User: The target is a bacterial type II toxin-antitoxin system RelE/ParE family toxin.

Target sequence: MIRSYRDRQARRIAERRRVRKFPEDIQIRAQIKLMILNNAKSLEDLRKPPGNRLEALTGDRTGQHSIRINDQWRICFVWSGEDAYDVEIVDYH

Starting nanobody, numbered sequentially: QLQLVESGGGLVQAGGSMRLSCAASRNTYDWLVGWHRQAPGKQRELVAKIYQQWTDYADSVKGRFTISRDNTKNTVYLQMNSLKVEDTAVYYCAALDVPRFKTYWGQGTQVTVSS

Predicted complex (target, then binder):
């Protein structure tokens, strides 16, 4: 379950509120990925959708994971217990 | 290209239950389907959404409302329990064609909760 967001834009997208700064296709795909994240009870649940490409992050994001929205955009989060924290939508161009 | 017809609304006493139906003209398993509501003078708000096997709810209805589907009938349901006067609104079904970024709306069904 998602317990906190790092940015307001990710929270607005999860609430299906309009966020003009993101391309429309990214916002729609992000809504679906955030639903999947909120329903997950383990990291293994996040591996099931084939396009998620769950990844443990390194460098300045060590301790985070990501799932992909597409080839460019990701959702980054900290996983603890059955919950996701500091959920953020990130441009990985 | 998609038609949605809501049904099941009406008058109910507070504390009661009601089930809304959203019948689609085709299968919507891979569509983002949601229930929205709009009370008079208020902005329309999302109540619940479903995509494939995943569901999500607004905080105001969590634990009282359940979204579900029957793919054999191309129908999405909203089961509303423990109804409150503030749940009074027109309820709309919406289905988003994810690859095409196009949303289709039903005409709405009135839900009135009396005290």
């Amino acid at each position: 379950m998602i317990r906190s967001y790092r940015d307001r834009q990710a929270r607005r997208i999860a609430e299906r509120r309009r966020v003009r700064k993101f391309p429309e296709d990214i916002q729609i795909r992000a809504q679906i990925k955030l639903m999947i994240l909120n329903n997950a009870k383990s990291l293994e649940d996040l591996r099931k959708p084939p396009g998620n490409r769950l990844e443990a992050l390194t460098g300045d994001r060590t301790g985070q994971h990501s799932i992909r929205i597409n080839d460019q955009w990701r959702i980054c989060f900290v996983w603890s217990g059955e919950d996701a924290y500091d959920v953020e939508i990130v441009d990985y161009h | 290209q998609l038609q949605l017809v809501e049904s099941g609304g009406g008058l109910v006493q507070a504390g009661g239950s009601m089930r809304l139906s959203c019948a689609a003209s085709r299968n919507t398993y891979d569509w983002l389907v949601g229930w929205h509501r709009q009370a008079p003078g208020k902005q329309r708000e999302l109540v619940a959404k479903i995509y494939q096997q995943w569901t999500d709810y607004a905080d105001s209805v969590k634990g009282r409302f359940t979204i579900s589907r029957d793919n054999t009938k191309n129908t999405v349901y909203l089961q509303m329990n423990s109804l409150k006067v503030e749940d009074t609104a027109v309820y709309y079904c919406a289905a988003l064609d994810v690859p095409r970024f196009k949303t289709y709306w039903g005409q709405g069904t009135q839900v009135t909760v009396s005290s």

All structures and binding outcomes here are predicted, not measured.

The first trial is Y51V+W54V. Binder Y51 touches target I32 and M35, and binder W54 touches target I36, N39 and P49. What happens?

Expert: Predicted binding is far weaker than for the starting design, which stays the reference, the best design so far. No reliable pose emerges. The two valines may be too small to cover this largely hydrophobic surface.

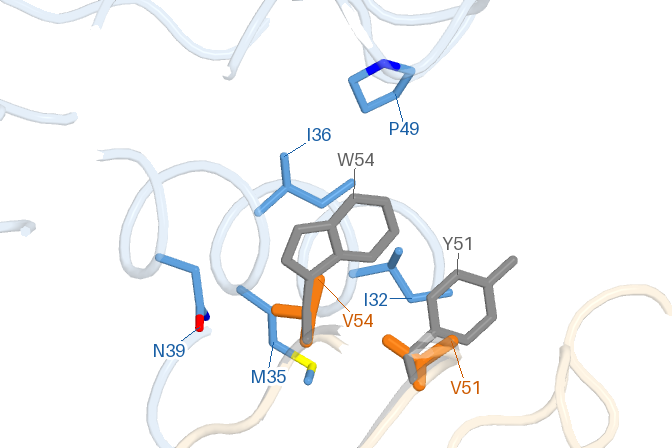
Y51V+W54V laid onto the reference pose near target I32, M35, I36, N39 and P49, with old side chains gray, new ones orange and target residues blue. The close-ups each come from a single predicted structure, whose polar contacts are dashed; a bond that most other predictions lack is treated as absent in the text.

User: What about Y51W+W54F, facing the same target residues?

Expert: It comes out far behind in the prediction, again without a dependable pose. Aromatic character alone seems insufficient, so ring size or polar groups may matter.

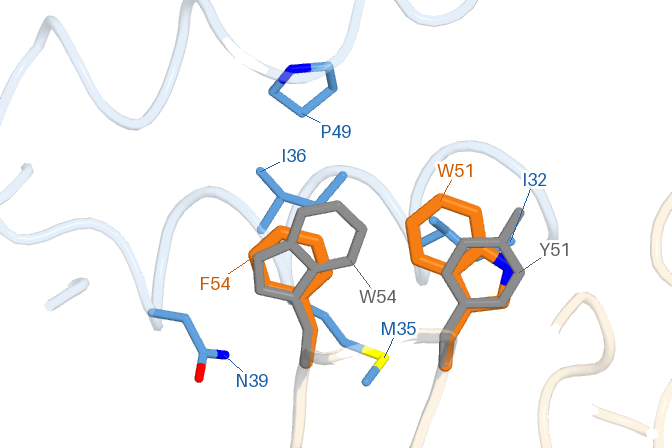
Y51W+W54F laid onto the reference pose near target I32, M35, I36 and N39.

User: K49Y+W54L replaces that tryptophan and binder K49, which hydrogen-bonds to the target's A14 backbone and touches M35. How does it fare?

Expert: The modelled interaction gets weaker, and the binder cannot be placed with confidence. Losing either the lysine's hydrogen bond or the broad ring could be responsible.

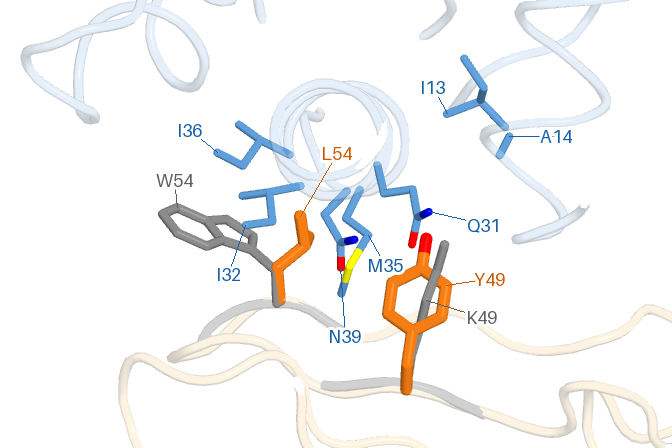
K49Y+W54L laid onto the reference pose near target A14, M35, I36 and N39.

User: And W54Y+T55S? Next to the tryptophan, binder T55 makes a backbone hydrogen bond to target N39.

Expert: This pair comes out ahead in the prediction and becomes the reference. Y54 lies against target M35, I36 and N39, trading P49 for M35, while S55 keeps the backbone bond. Binder D56 gains packing against target N38 and a hydrogen bond to N39. Tyrosine may fit this helix better, though neither substitution is tested alone.

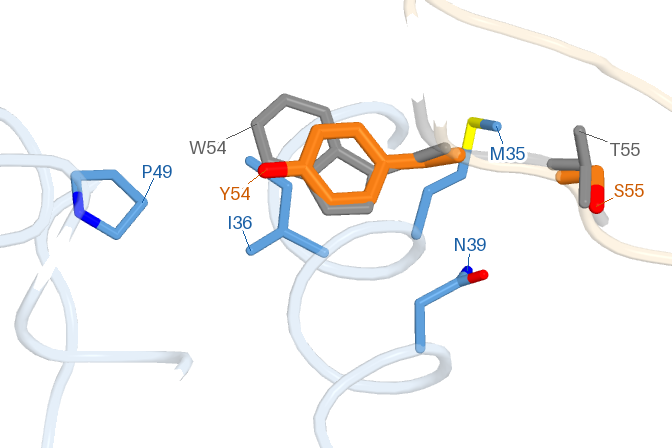
W54Y+T55S with target M35, I36, N39 and P49.

User: Binder I50 only grazes target M35, while Y54 meets M35, I36 and N39. What does I50L+Y54F do?

Expert: It is predicted to destabilize the complex. L50 stays peripheral, F54 keeps target I36 and N39 but loses M35, and binder D56 loses its added contacts. The tyrosine hydroxyl may help position the loop, although L50 could also contribute.

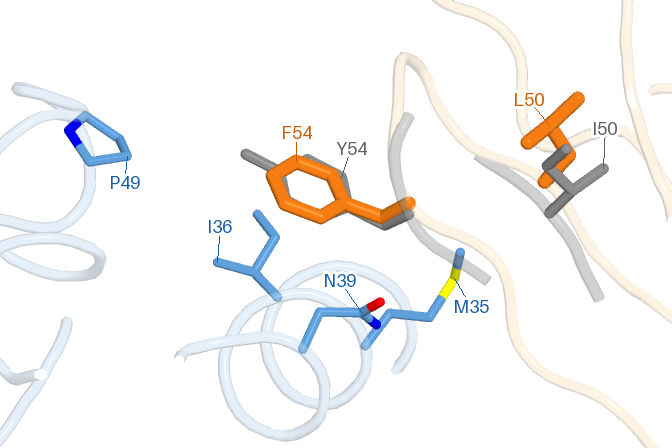
I50L+Y54F with target M35, I36, N39 and P49.

User: How about Y54Q+S55G, replacing that tyrosine and the serine whose backbone bonds to target N39?

Expert: The pair is predicted to be very damaging and yields no trustworthy pose. Glutamine lacks a flat packing face, and glycine may make the loop too flexible.

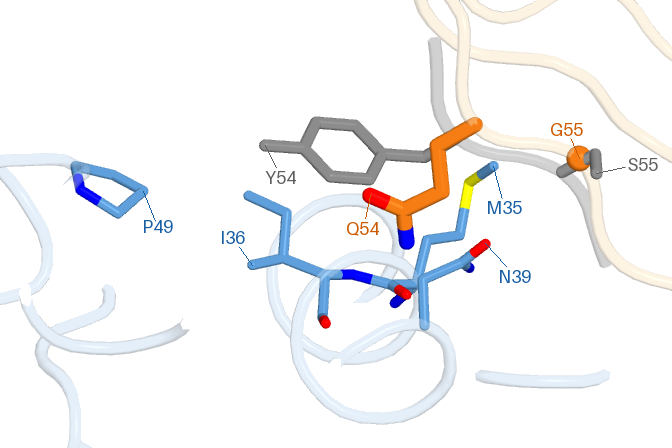
Y54Q+S55G laid onto the reference pose near target M35, I36 and N39.

User: Next is K49N+F101M. Binder K49 still contacts target A14 and M35, and F101, in CDR3, rests on target D25 and I28.

Expert: Predicted binding is stronger, and both substitutions carry forward. N49 hydrogen-bonds to target R16 and packs against R16 and M35, while M101 reaches target E24, D25 and I28. Binder Y51 loses target M35, and binder D56 loses its N38 packing and N39 bond. The new hydrogen bond or methionine's flexible fit may outweigh those losses.

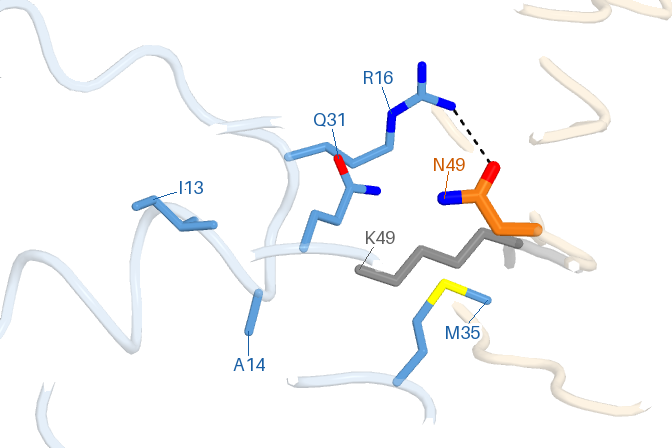
K49N with target A14, R16, Q31 and M35.

User: What of Y54F+M101Y? In this reference, Y54 touches target I36 and N39, and M101 touches target E24, D25 and I28.

Expert: It comes out behind in the prediction. F54 keeps both contacts. Y101 retains target D25 and I28 and hydrogen-bonds to R29, but loses E24, and binder V98 comes off target I28. The rigid ring may disturb CDR3 packing, or the missing hydroxyl at 54 may matter.

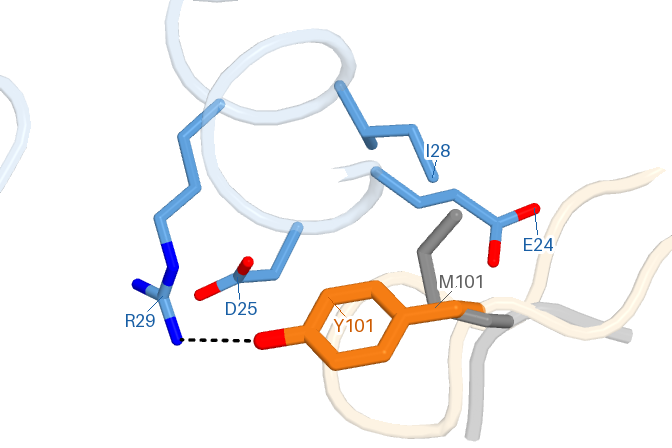
M101Y with target E24, D25, I28 and R29.

User: Binder S55 bonds to target N39 through its backbone, and binder A58 has no steady contact. What follows from S55T+A58D?

Expert: The pair is predicted to stabilize the complex and becomes the reference. T55 preserves the bond, D58 just brushes target R16, and binder Y54 regains target M35. Branched threonine might steady the backbone, or aspartate might attract the positive arginine.

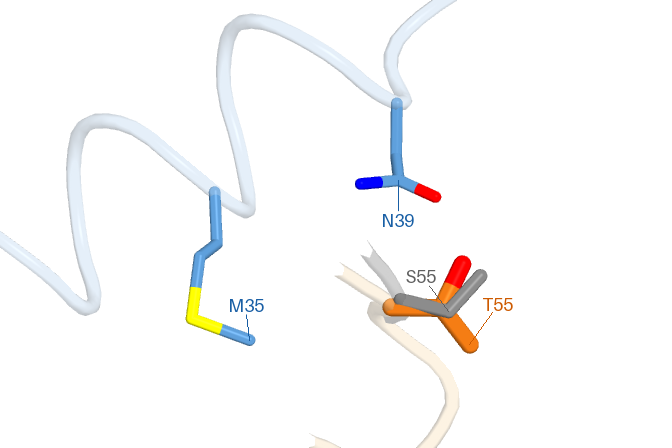
S55T with target M35 and N39.

User: And L32S+N49M? Binder L32, in CDR1, sits against target M35, while N49 now only skims target Q31 and M35.

Expert: The modelled interaction gets much weaker, with no reliable placement. Serine may strip hydrophobic cover from target M35, or methionine may fit poorly at 49.

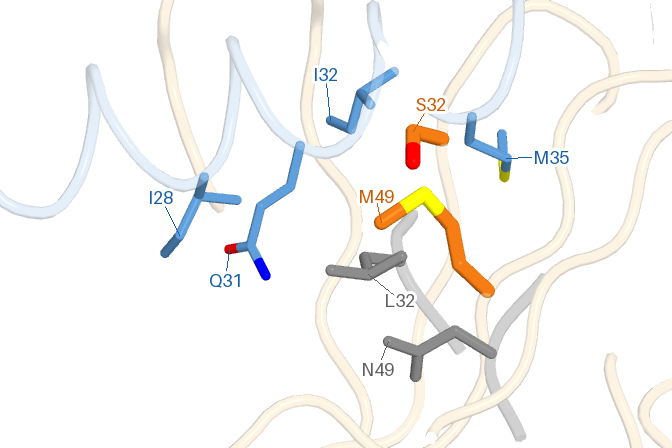
L32S+N49M with target I28, Q31, I32 and M35.

User: T55Y+L96Y changes the threonine bonded to target N39 and a CDR3 leucine touching target I28. What is predicted?

Expert: Predicted binding is far weaker. Both tyrosines keep those contacts and binder L32 gains target I32, but binder V98 loses target I28 and I32, and M101 loses target E24. Extra bulk at 96 plausibly pushes the neighboring CDR3 residues away, though Y55 may share the blame.

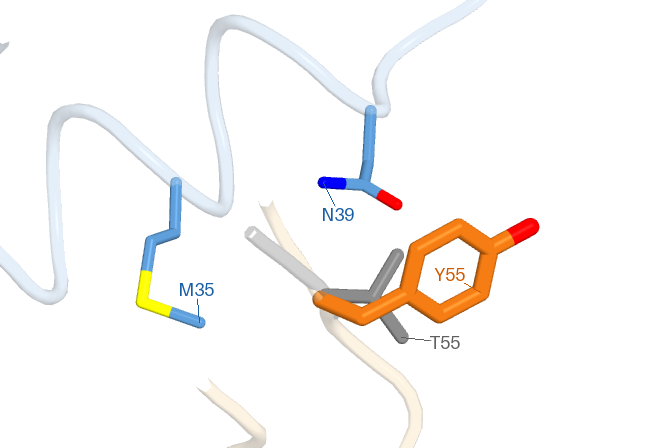
T55Y with target M35 and N39.

User: What about Y54I+L96N, where Y54 covers target M35, I36 and N39, and L96 meets target I28?

Expert: This variant falls far behind in the prediction. The new residues touch the same partners, while binder V98 loses target I32 and binder L32 picks it up. Those shifts explain little. Polar asparagine may suit I28 poorly, and isoleucine may not match a ring's packing.

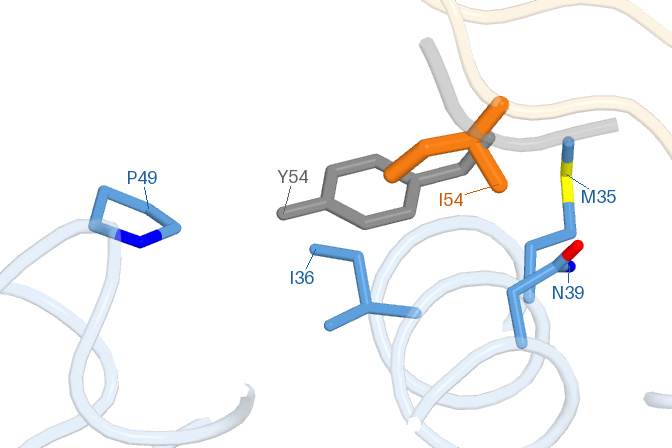
Y54I with target M35, I36, N39 and P49.

User: I50S+Y54H replaces the same tyrosine and the isoleucine that grazes target M35. How does it compare?

Expert: It is predicted to destabilize the complex greatly, and the pose is uncertain. I50 may support the binder's own fold, and histidine offers less hydrophobic surface than tyrosine.

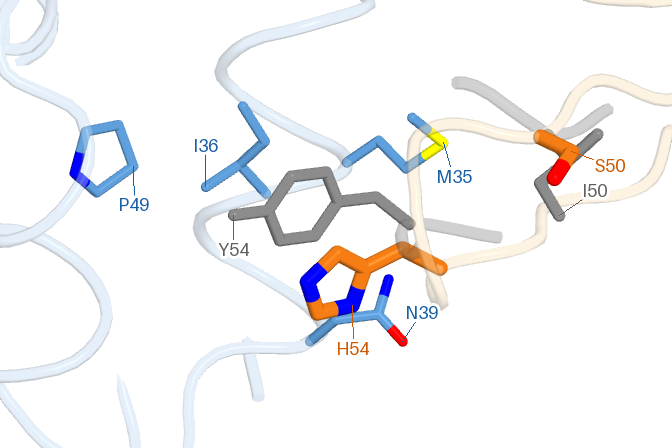
I50S+Y54H with target M35, I36, N39 and P49.

User: Binder T55 bonds to target N39, and D56 now forms a salt bridge with target R16 and touches M35. What does T55L+D56Q do?

Expert: The modelled interaction weakens. L55 keeps the backbone bond. Q56 still touches target M35 and hydrogen-bonds to the A14 backbone, but the salt bridge disappears, and binder Y54 loses target M35. A neutral hydrogen bond may not make up for the charge pair.

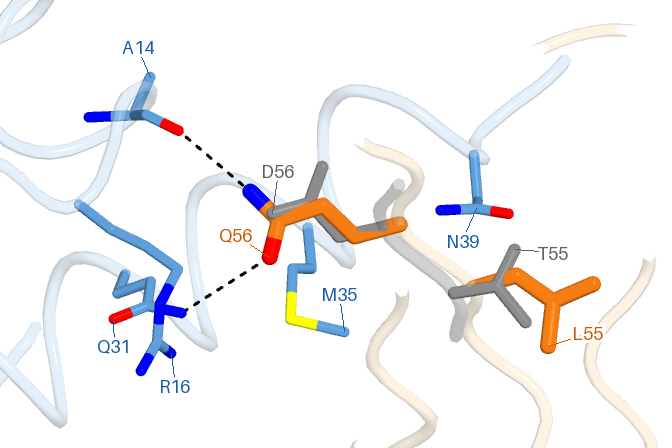
T55L+D56Q with target A14, R16, M35 and N39.

User: And Y51K+D56H, changing that aspartate along with the tyrosine resting on target I32?

Expert: Predicted binding is much weaker. K51 still meets target I32, and H56 lies against target R16 and M35 without a salt bridge. Binder L32 loses target M35. Removing the acid and putting a positive charge beside a hydrophobic patch could both be costly.

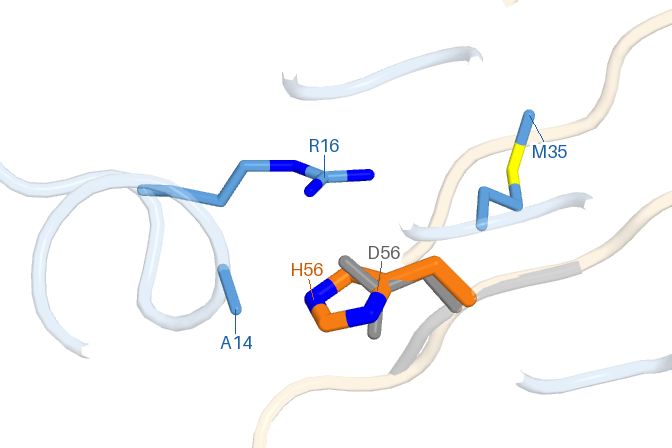
D56H with target A14, R16 and M35.

User: V98 touches target I28 and I32, and M101 touches target E24, D25 and I28. How does V98M+M101V fare?

Expert: The swap is predicted to be damaging. Both positions keep their partners, binder L32 gains target I32, and binder Y54 loses target M35. The contacts offer no clear explanation.

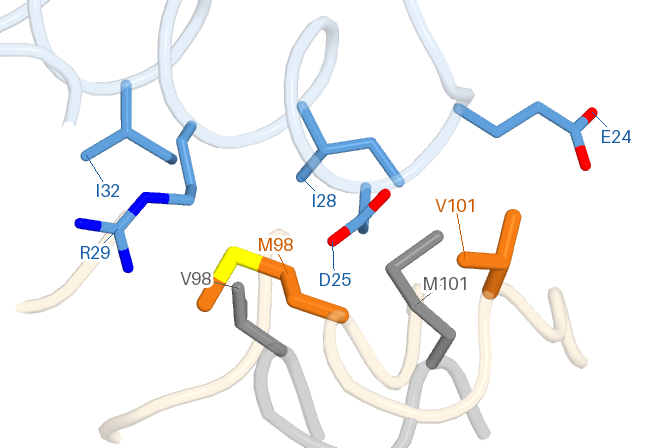
V98M+M101V with target E24, D25, I28 and I32.

User: What about L32V+Y57R? Binder L32 contacts target M35, and Y57 lightly brushes target R16.

Expert: In the prediction, it comes out behind. V32 touches target I32 instead of M35, and R57 finds no stable partner. Valine may be too short to reach M35, and arginine may be repelled by target R16.

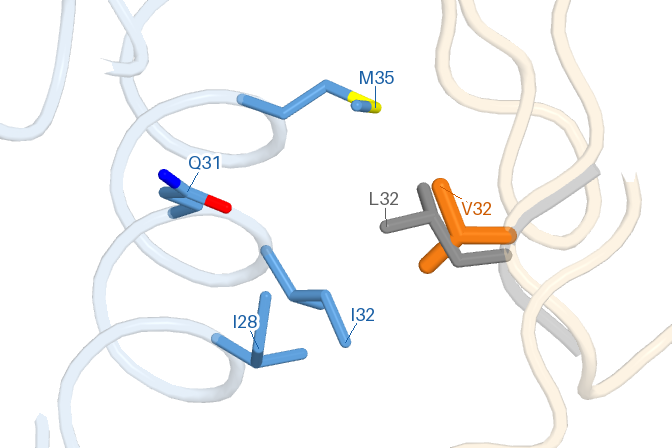
L32V with target I28, Q31, I32 and M35.

User: T55L+L96W alters the residues meeting target N39 and I28, respectively. What happens?

Expert: The pair is predicted to be severely damaging, with no convincing pose. T55L also appears in a variant with a milder loss, which suggests, without isolating it, that tryptophan is too bulky at 96.

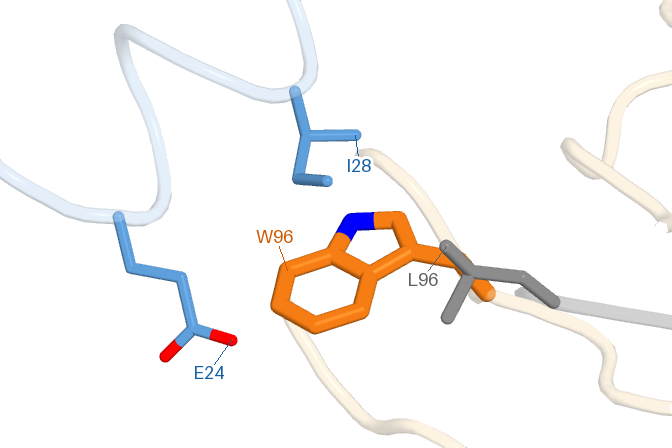
L96W with target E24 and I28.

User: And Y51M+Y54M? Y51 rests on target I32, and Y54 on target M35, I36 and N39.

Expert: The modelled interaction gets far weaker. M51 keeps target I32, and M54 keeps I36 and N39 but not M35. Binder V98 loses target I28, and M101 loses target E24. Flexible chains may brace the interface less well than rings.

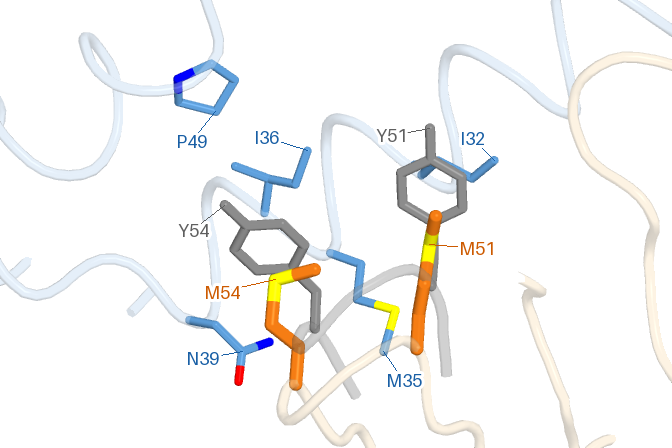
Y51M+Y54M with target I32, M35, I36 and N39.

User: Which design is best overall, and what does this target want from a binder?

Expert: The best is the reference from the S55T+A58D trial. It differs from the start by K49N+W54Y+A58D+F101M, with position 55 back to threonine. Its predicted binding is far stronger than the start's, and its interface is modelled confidently.

Final sequence: QLQLVESGGGLVQAGGSMRLSCAASRNTYDWLVGWHRQAPGKQRELVANIYQQYTDYDDSVKGRFTISRDNTKNTVYLQMNSLKVEDTAVYYCAALDVPRMKTYWGQGTQVTVSS

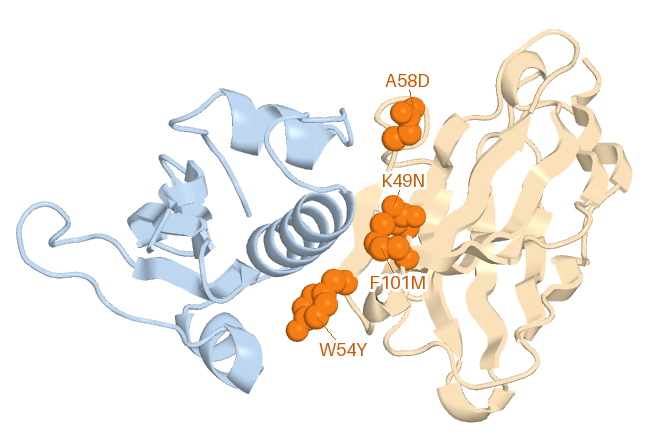
The final complex, with the target pale blue, the binder pale orange and side chains that differ from the start as orange spheres.

The predictions favor hydrophobic cover along the target helix bearing I28, I32, M35 and I36. In the binder's CDR2, that means tyrosines at 51 and 54, the first on target I32 and the second across M35, I36 and N39. Binder L32 also covers target M35. In CDR3, moderately sized nonpolar residues, L96, V98 and M101, gather around target I28.

Around this core, they favor an acid at binder 56 to pair with target R16, which binder L46 also touches. Binder 55 bonds to target N39 through its backbone, with threonine in the best design. N49 and D58 belong to favorable pairs but make little direct contact in the end.

Because substitutions come in pairs, individual preferences remain inferences. With that limit, the predictions argue against replacing either tyrosine, neutralizing D56, shrinking L32, or putting an aromatic or polar residue at 96.